Client: My target is the bacterial outer membrane usher protein FimD: MRAIITVKRGDRPVPFGSVVREVQSGVTSMAGDDGQIYLSGLPLKGNLLIQWGDGKGSQCRANYSLPEESLKQAVVMATATCS

The starting nanobody is: AVQLQASGGGFVQPGGSLRLSCAASGFTDDDFVMGWFRQAPGKEREFVSAINWEVGIKYYADSVKGRFTISRDNSKNTVYLQMNSLRAEDTATYYCARARPDLIPRFVRGPDGAVWGQGTQVTVSS

A model of the two together, with the target as the first chain:
């Protein structure tokens, strides 16, 4: 499944260039402008680890859950909150 | 085989503009990222910009963000890099590259798993 997940930390998008990993599947990507993250091959539900540095102050986690109808779409658009 | 042809380099004064093009051929899959790297004499090749081909998400190095704009034209299988407010430090050979979307973190840090085109020279001189 392919998705664009827009991820925010509070009121702000995750930093541009943040490295993204979906924990269960191991799929990786990187955050673009406005916290937009393109992911290919991810499950309907998962947990994103988002890192822009080496310490706990430079990372956050976001849970996402997409409806099964998402499997019929070429690319699904969603949002998530990272904390 | 995927082939990438970069063009549009040239000689320009500081503050000027250039537009680079990268035409691609020989692929049948739209799920990839294309982008630009540059290498100045005596320096390592560095990431400049990339675009996810299918969805259009754009990536920029901090040094060029706000001055360079990447775009694509799917009907021509071409990626463009509009370079504005050019500086002497932008002088380099610019290379077009293509990679799978899941490799983009490695692609940005170093072009692992990428297909490369030939370079085009950009010279910014006062």
């Amino acid at each position: 499944m392919r998705a664009i997940i827009t991820v925010k930390r509070g009121d702000r998008p995750v930093p541009f260039g943040s490295v993204v990993r979906e924990v269960q599947s191991g799929v990786t990507s990187m955050a673009g402008d406005d916290g937009q993250i393109y992911l290919s091959g991810l499950p309907l539900k998962g947990n994103l680890l988002i890192q822009w540095g080496d310490g706990k102050g430079s990372q956050c986690r976001a849970n996402y859950s997409l409806p099964e109808e998402s499997l019929k779409q070429a690319v699904v658009m969603a949002t998530a909150t990272c904390s | 085989a995927v082939q990438l042809q970069a063009s549009g380099g040239g000689f320009v004064q500081p503050g000027g503009s250039l537009r680079l093009s990268c035409a691609a051929s020989g692929f049948t899959d739209d799920d990839f990222v294309m982008g630009w790297f540059r290498q100045a004499p005596g320096k390592e090749r560095e990431f400049v910009s990339a675009i996810n081909w299918e969805v259009g998400i754009k990536y920029y190095a901090d040094s060029v963000k706000g001055r360079f704009t990447i775009s694509r034209d799917n009907s021509k299988n071409t990626v463009y890099l509009q370079m504005n407010s050019l500086r002497a430090e932008d002088t380099a050979t610019y290379y077009c590259a293509r990679a799978r979307p899941d490799l983009i973190p490695r692609f940005v840090r170093g072009p692992d798993g990428a297909v490369w085109g030939q370079g085009t020279q950009v010279t910014v001189s006062s």

How does it sit?

Consultant: Every structure and outcome here is computed, not measured. Numbering runs sequentially along each chain, without an antibody scheme.

The nanobody covers a surface made mostly of strands. Binder D31, N52, V55, I57 and P101 surround target Y38, while binder Y59, I104 and V108 gather at target M30. Salt bridges join binder E54 to target R2 and binder K65 to target D33.

Client: Does V55->L in CDR2 give the binder better affinity?

Consultant: No, predicted affinity is far poorer. Valine nestles among target I4, Y38 and V75, whereas the leucine variant finds no reliable placement. The niche may be too tight for an extra carbon, so the start remains the working design.

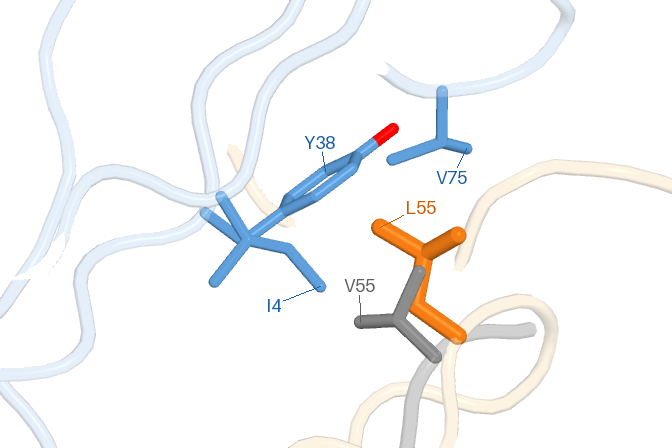
V55->L beside target I4, Y38 and V75, with the old side chain gray, the new one orange and target residues blue. Each close-up shows one of several predicted models, with close polar atoms joined by dashes; some don't hold up in repeat predictions, and the text doesn't count them.

Client: Would you expect D102->Q + V108->F in CDR3 to destabilise the complex?

Consultant: Yes, severe destabilisation is predicted. The backbone of binder D102 hydrogen-bonds to target T28, and binder V108 rests against target M30. The variant docks uncertainly. Phenylalanine might crowd the methionine, but either substitution could be responsible.

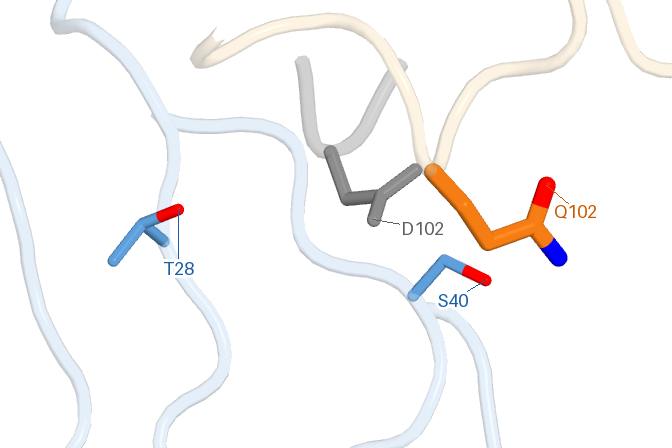
D102->Q with target T28 and S40.

Client: How does E54->L + P105->V change affinity?

Consultant: It raises predicted affinity, and both enter the working design. In CDR2, position 54 trades its salt bridge with target R2 for nonpolar contact with target V75. In CDR3, position 105 keeps target V19 and shifts from S29 to M30. Added hydrophobic contact may outweigh the lost charge pair, though neither substitution can take sole credit.

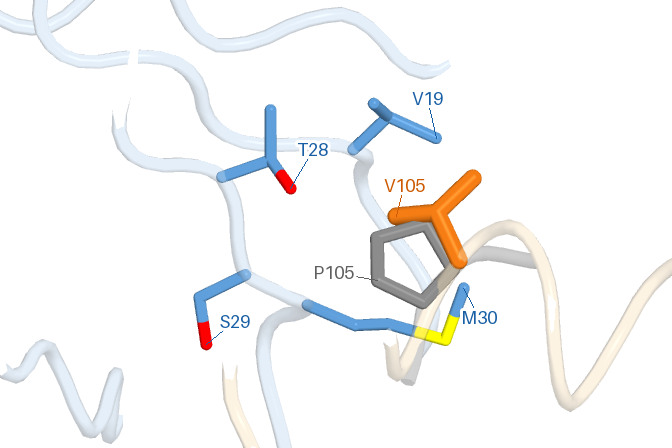
P105->V with target V19, T28, S29 and M30.

Client: Can you tell me whether V105->Y damages the interface?

Consultant: Yes, modelled binding suffers. Valine touches both target V19 and M30, while tyrosine keeps only V19. The large ring probably fits less well between them, and valine stays.

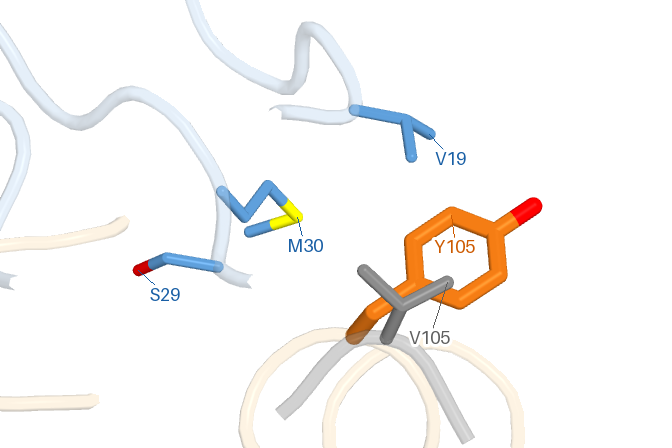
V105->Y with target V19, S29 and M30.

Client: Does Y59->H + I104->S give better affinity than the working design has?

Consultant: No, computed affinity is much poorer, with no convincing bound arrangement. Y59 in CDR2 lies against target M30 and hydrogen-bonds to its backbone, and I104 in CDR3 covers target S29 and M30. Two smaller, more polar side chains plausibly leave that methionine poorly covered.

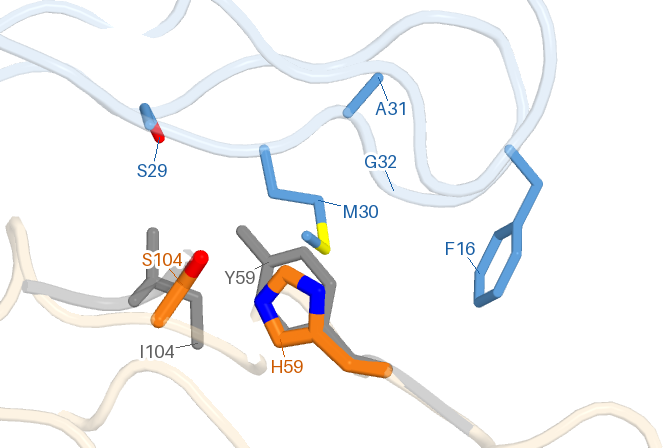
Y59->H + I104->S laid onto the working design's pose, with target F16, S29 and M30.

Client: Would V105->I + A114->L destabilise the complex?

Consultant: Yes, it is predicted to be less stable. Isoleucine touches target V19, S29 and M30, and binder Y59 gains target F16. Position 114 in CDR3 makes no lasting target contact either way, so the contacts don't explain this round's decline.

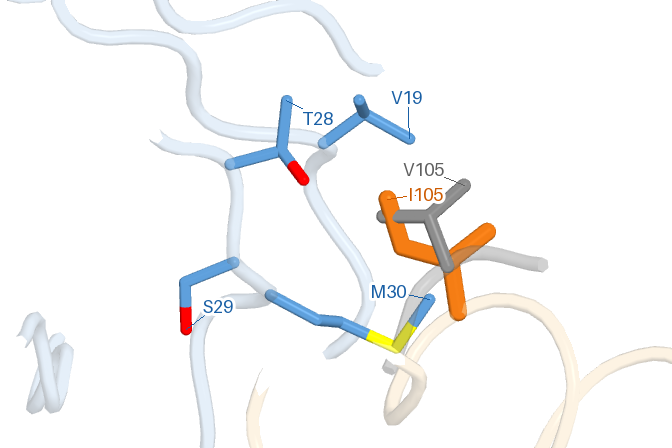
V105->I with target V19, T28, S29 and M30.

Client: What does I57->M + Y59->M in CDR2 do to affinity?

Consultant: It lowers predicted affinity. Position 57 still meets target Q36 and Y38, but position 59 abandons target M30, hydrogen bond included, for target F16. Binder framework residues Y60 and K65 lose their own contacts with F16, so the flexible methionine may be displacing useful neighbours.

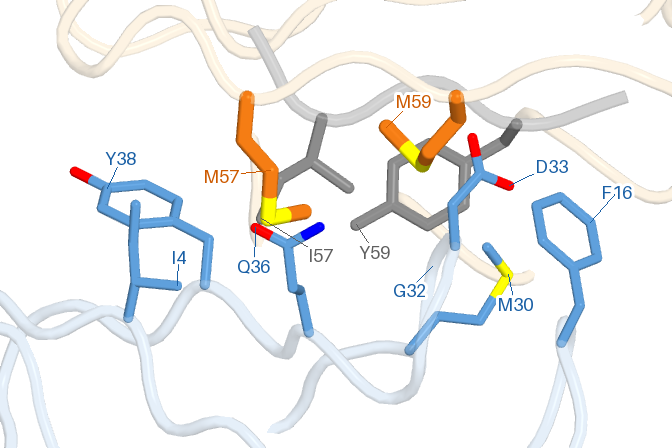
I57->M + Y59->M with target F16, M30, Q36 and Y38.

Client: Is the interface harmed by I57->V + V105->P?

Consultant: Yes, modelled binding suffers badly, and the binder's placement becomes uncertain. Valine shortens the side chain lying against target Q36 and Y38, while proline replaces the one touching target V19 and M30. The starting design docks with proline there, so proline alone seems an incomplete explanation.

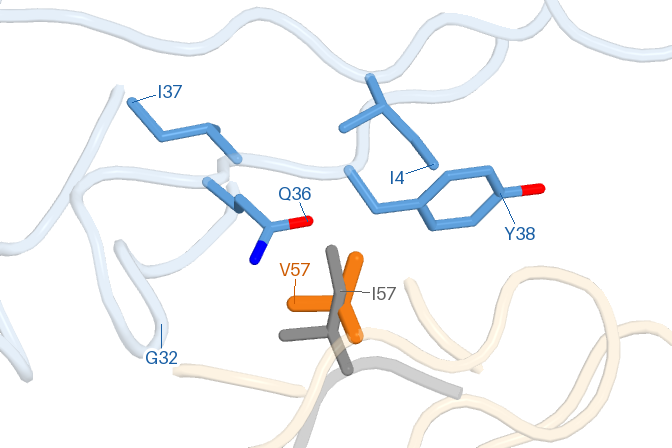
I57->V with target I4, Q36 and Y38.

Client: Does D31->G + V55->L improve affinity?

Consultant: No, expected affinity is far poorer, with no dependable docking. Glycine removes a CDR1 side chain that forms a salt bridge with target R2 and a hydrogen bond with target Y38. However, V55->L does similar harm alone in the starting design, so this round says little about glycine.

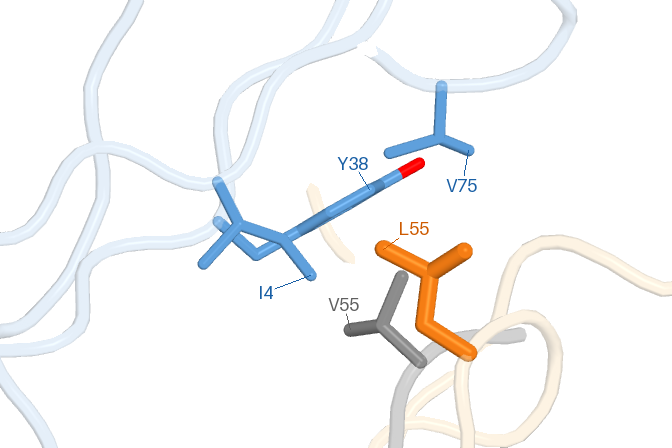
V55->L with target I4, Y38 and V75.

Client: Would you expect Y59->I to destabilise the complex?

Consultant: No, predicted stability stays about the same. Isoleucine keeps contact with target M30 without the hydrogen bond, suggesting that bond is dispensable. Binder I104 loses M30, while binder D31 and P101 pick up target S40, perhaps compensating. The working design keeps tyrosine.

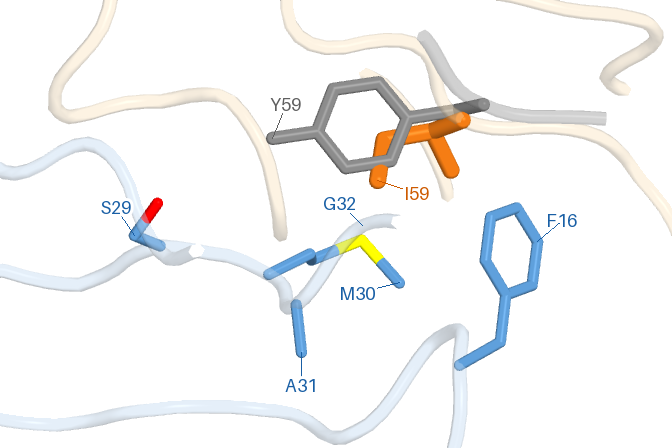
Y59->I with target F16, M30 and A31.

Client: How does P101->A in CDR3 affect affinity?

Consultant: Computed affinity rises, and alanine is carried forward. Both residues touch target Y38, and binder D102 loses its backbone hydrogen bond to target T28, so the contacts don't account for the gain. Removing proline's ring may let the loop settle more comfortably.

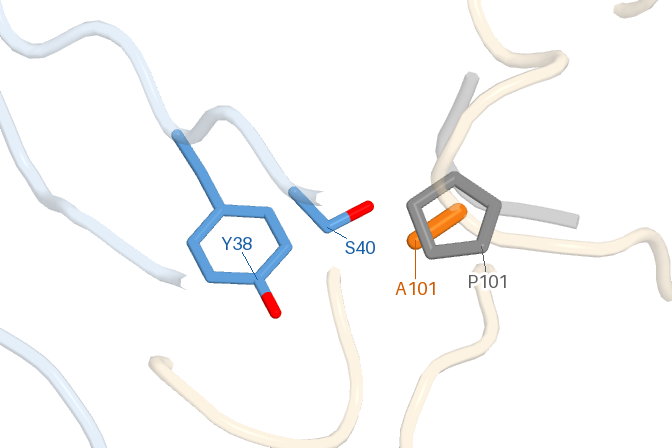
P101->A with target Y38 and S40.

Client: Can you say whether D31->V + V105->S damages the interface?

Consultant: Yes, predicted binding suffers greatly. Valine at 31 still touches target Y38 but cannot hydrogen-bond to it or pair with target R2. Serine at 105 swaps packing against target V19 and S29 for a hydrogen bond to the S29 backbone. Binder L54 and V55 also lose Y38, and binder Y59 loses its bond to target M30. New contacts, including a backbone bond from binder K58 to target D33, apparently cannot compensate.

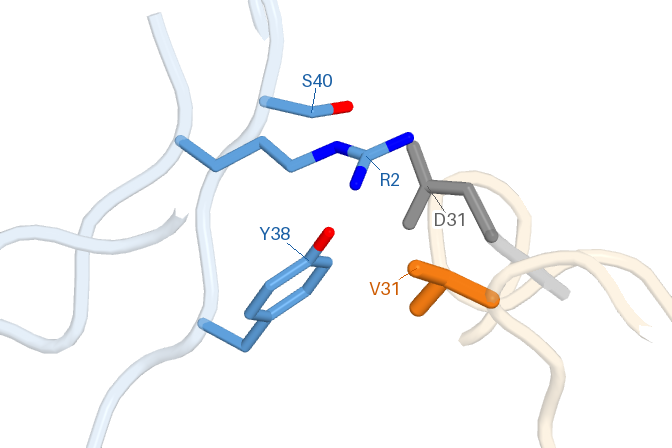
D31->V with target R2, Y38 and S40.

Client: Does V105->I + D112->E beat the working design on affinity?

Consultant: No, modelled affinity is poorer. Isoleucine gains target M30 but gives up V19, and binder Y59 loses its hydrogen bond to M30. Position 112 in CDR3 has no stable target contact. Both isoleucine variants fall behind, which hints that valine's size fits better, although each carries a second substitution.

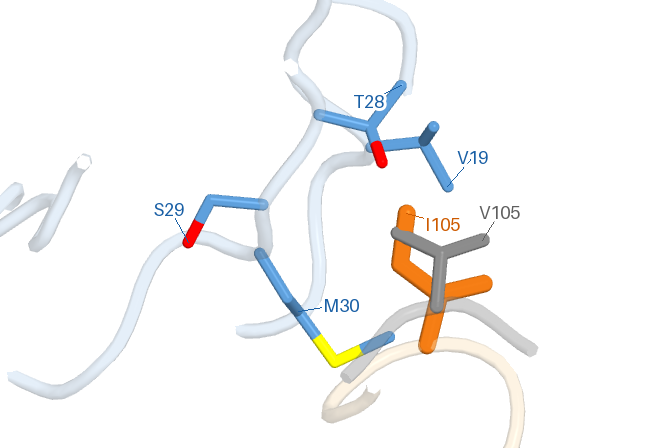
V105->I with target V19, T28, S29 and M30.

Client: Should V105->T + R109->V make the complex less stable?

Consultant: Yes, that is the prediction. Threonine resembles valine in shape but carries a hydroxyl, and it touches target S29 and M30 while losing V19. In CDR3, R109 only grazes V19, and its replacement makes no persistent contact. Uncovering that nonpolar target residue may be the cost.

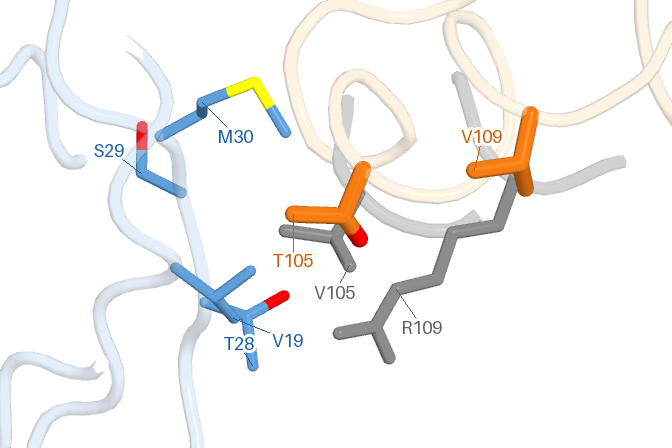
V105->T + R109->V with target V19, S29 and M30.

Client: How does D31->N + P111->G change affinity?

Consultant: It raises predicted affinity, and both join the working design. Asparagine gives up the salt bridge but still lies against target R2, keeps the hydrogen bond to target Y38 and adds one to S40. An amide can both donate and accept hydrogen bonds, which may suit those hydroxyls. Position 111 makes no sustained target contact, but glycine could relax CDR3, so the credit cannot be divided.

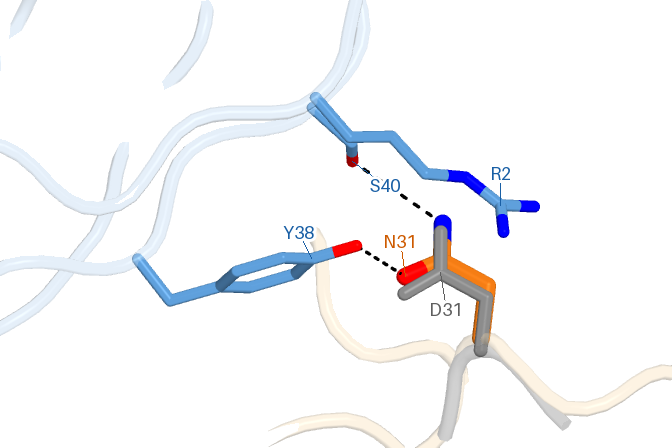
D31->N with target R2, Y38 and S40.

Client: Does Y59->W + I104->Q damage the interface?

Consultant: Yes, computed binding suffers heavily. That is despite tryptophan touching target F16 and M30 and hydrogen-bonding to the backbones of target M30 and A31. Glutamine bonds to target S29 but loses isoleucine's packing against S29 and M30. Both rounds with a polar residue at 104 fare very poorly, suggesting a preference for nonpolar bulk, though both also alter position 59.

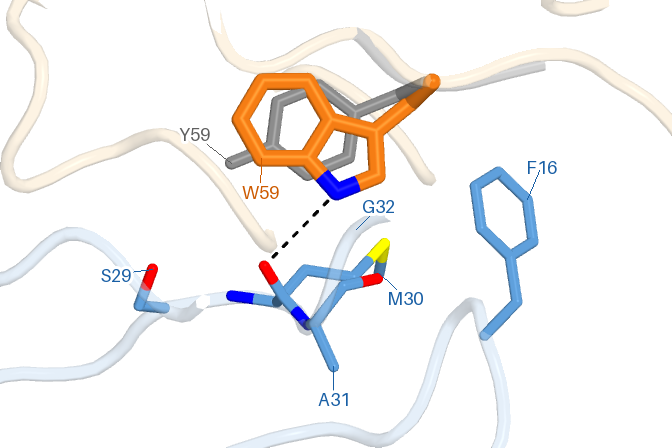
Y59->W with target F16, M30 and A31.

Client: Which design ranks highest overall?

Consultant: The one carrying D31->N + E54->L + P101->A + P105->V + P111->G. Its predicted binding is far better than the start's, and its interface is modelled with confidence.

Its sequence is: AVQLQASGGGFVQPGGSLRLSCAASGFTDDNFVMGWFRQAPGKEREFVSAINWLVGIKYYADSVKGRFTISRDNSKNTVYLQMNSLRAEDTATYYCARARADLIVRFVRGGDGAVWGQGTQVTVSS

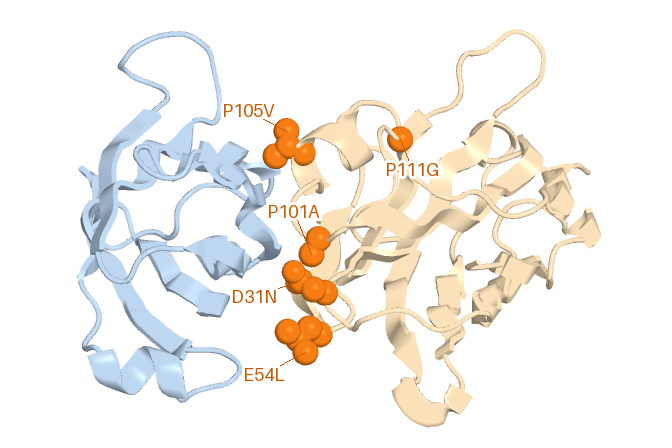
The whole final complex, with the target pale blue, the binder pale orange and side chains that differ from the start as orange spheres.

Client: So what does this target want from a binder?

Consultant: The predictions favor closely fitted nonpolar side chains around two target residues, Y38 and M30. At Y38, that means binder L54, V55, I57 and a small A101, with L54 and V55 also reaching target V75. At M30, it means binder I104 and V108, plus tyrosine or isoleucine at 59. Nearby, a compact valine at 105 covers target V19.

At the edge, they favor polar partners: binder N31 hydrogen-bonds to target Y38 and S40, binder D30 pairs with target R2, and binder K65 pairs with target D33 while joining binder Y60 against target F16.

They argue most directly against leucine at 55 and tyrosine at 105. Paired substitutions add caution about polar residues at 104 or 105, an aromatic at 108, and losing side-chain hydrogen bonding at 31. Avoid trading nonpolar packing for extra hydrogen bonds, since the variants that make that trade are predicted to bind much less well.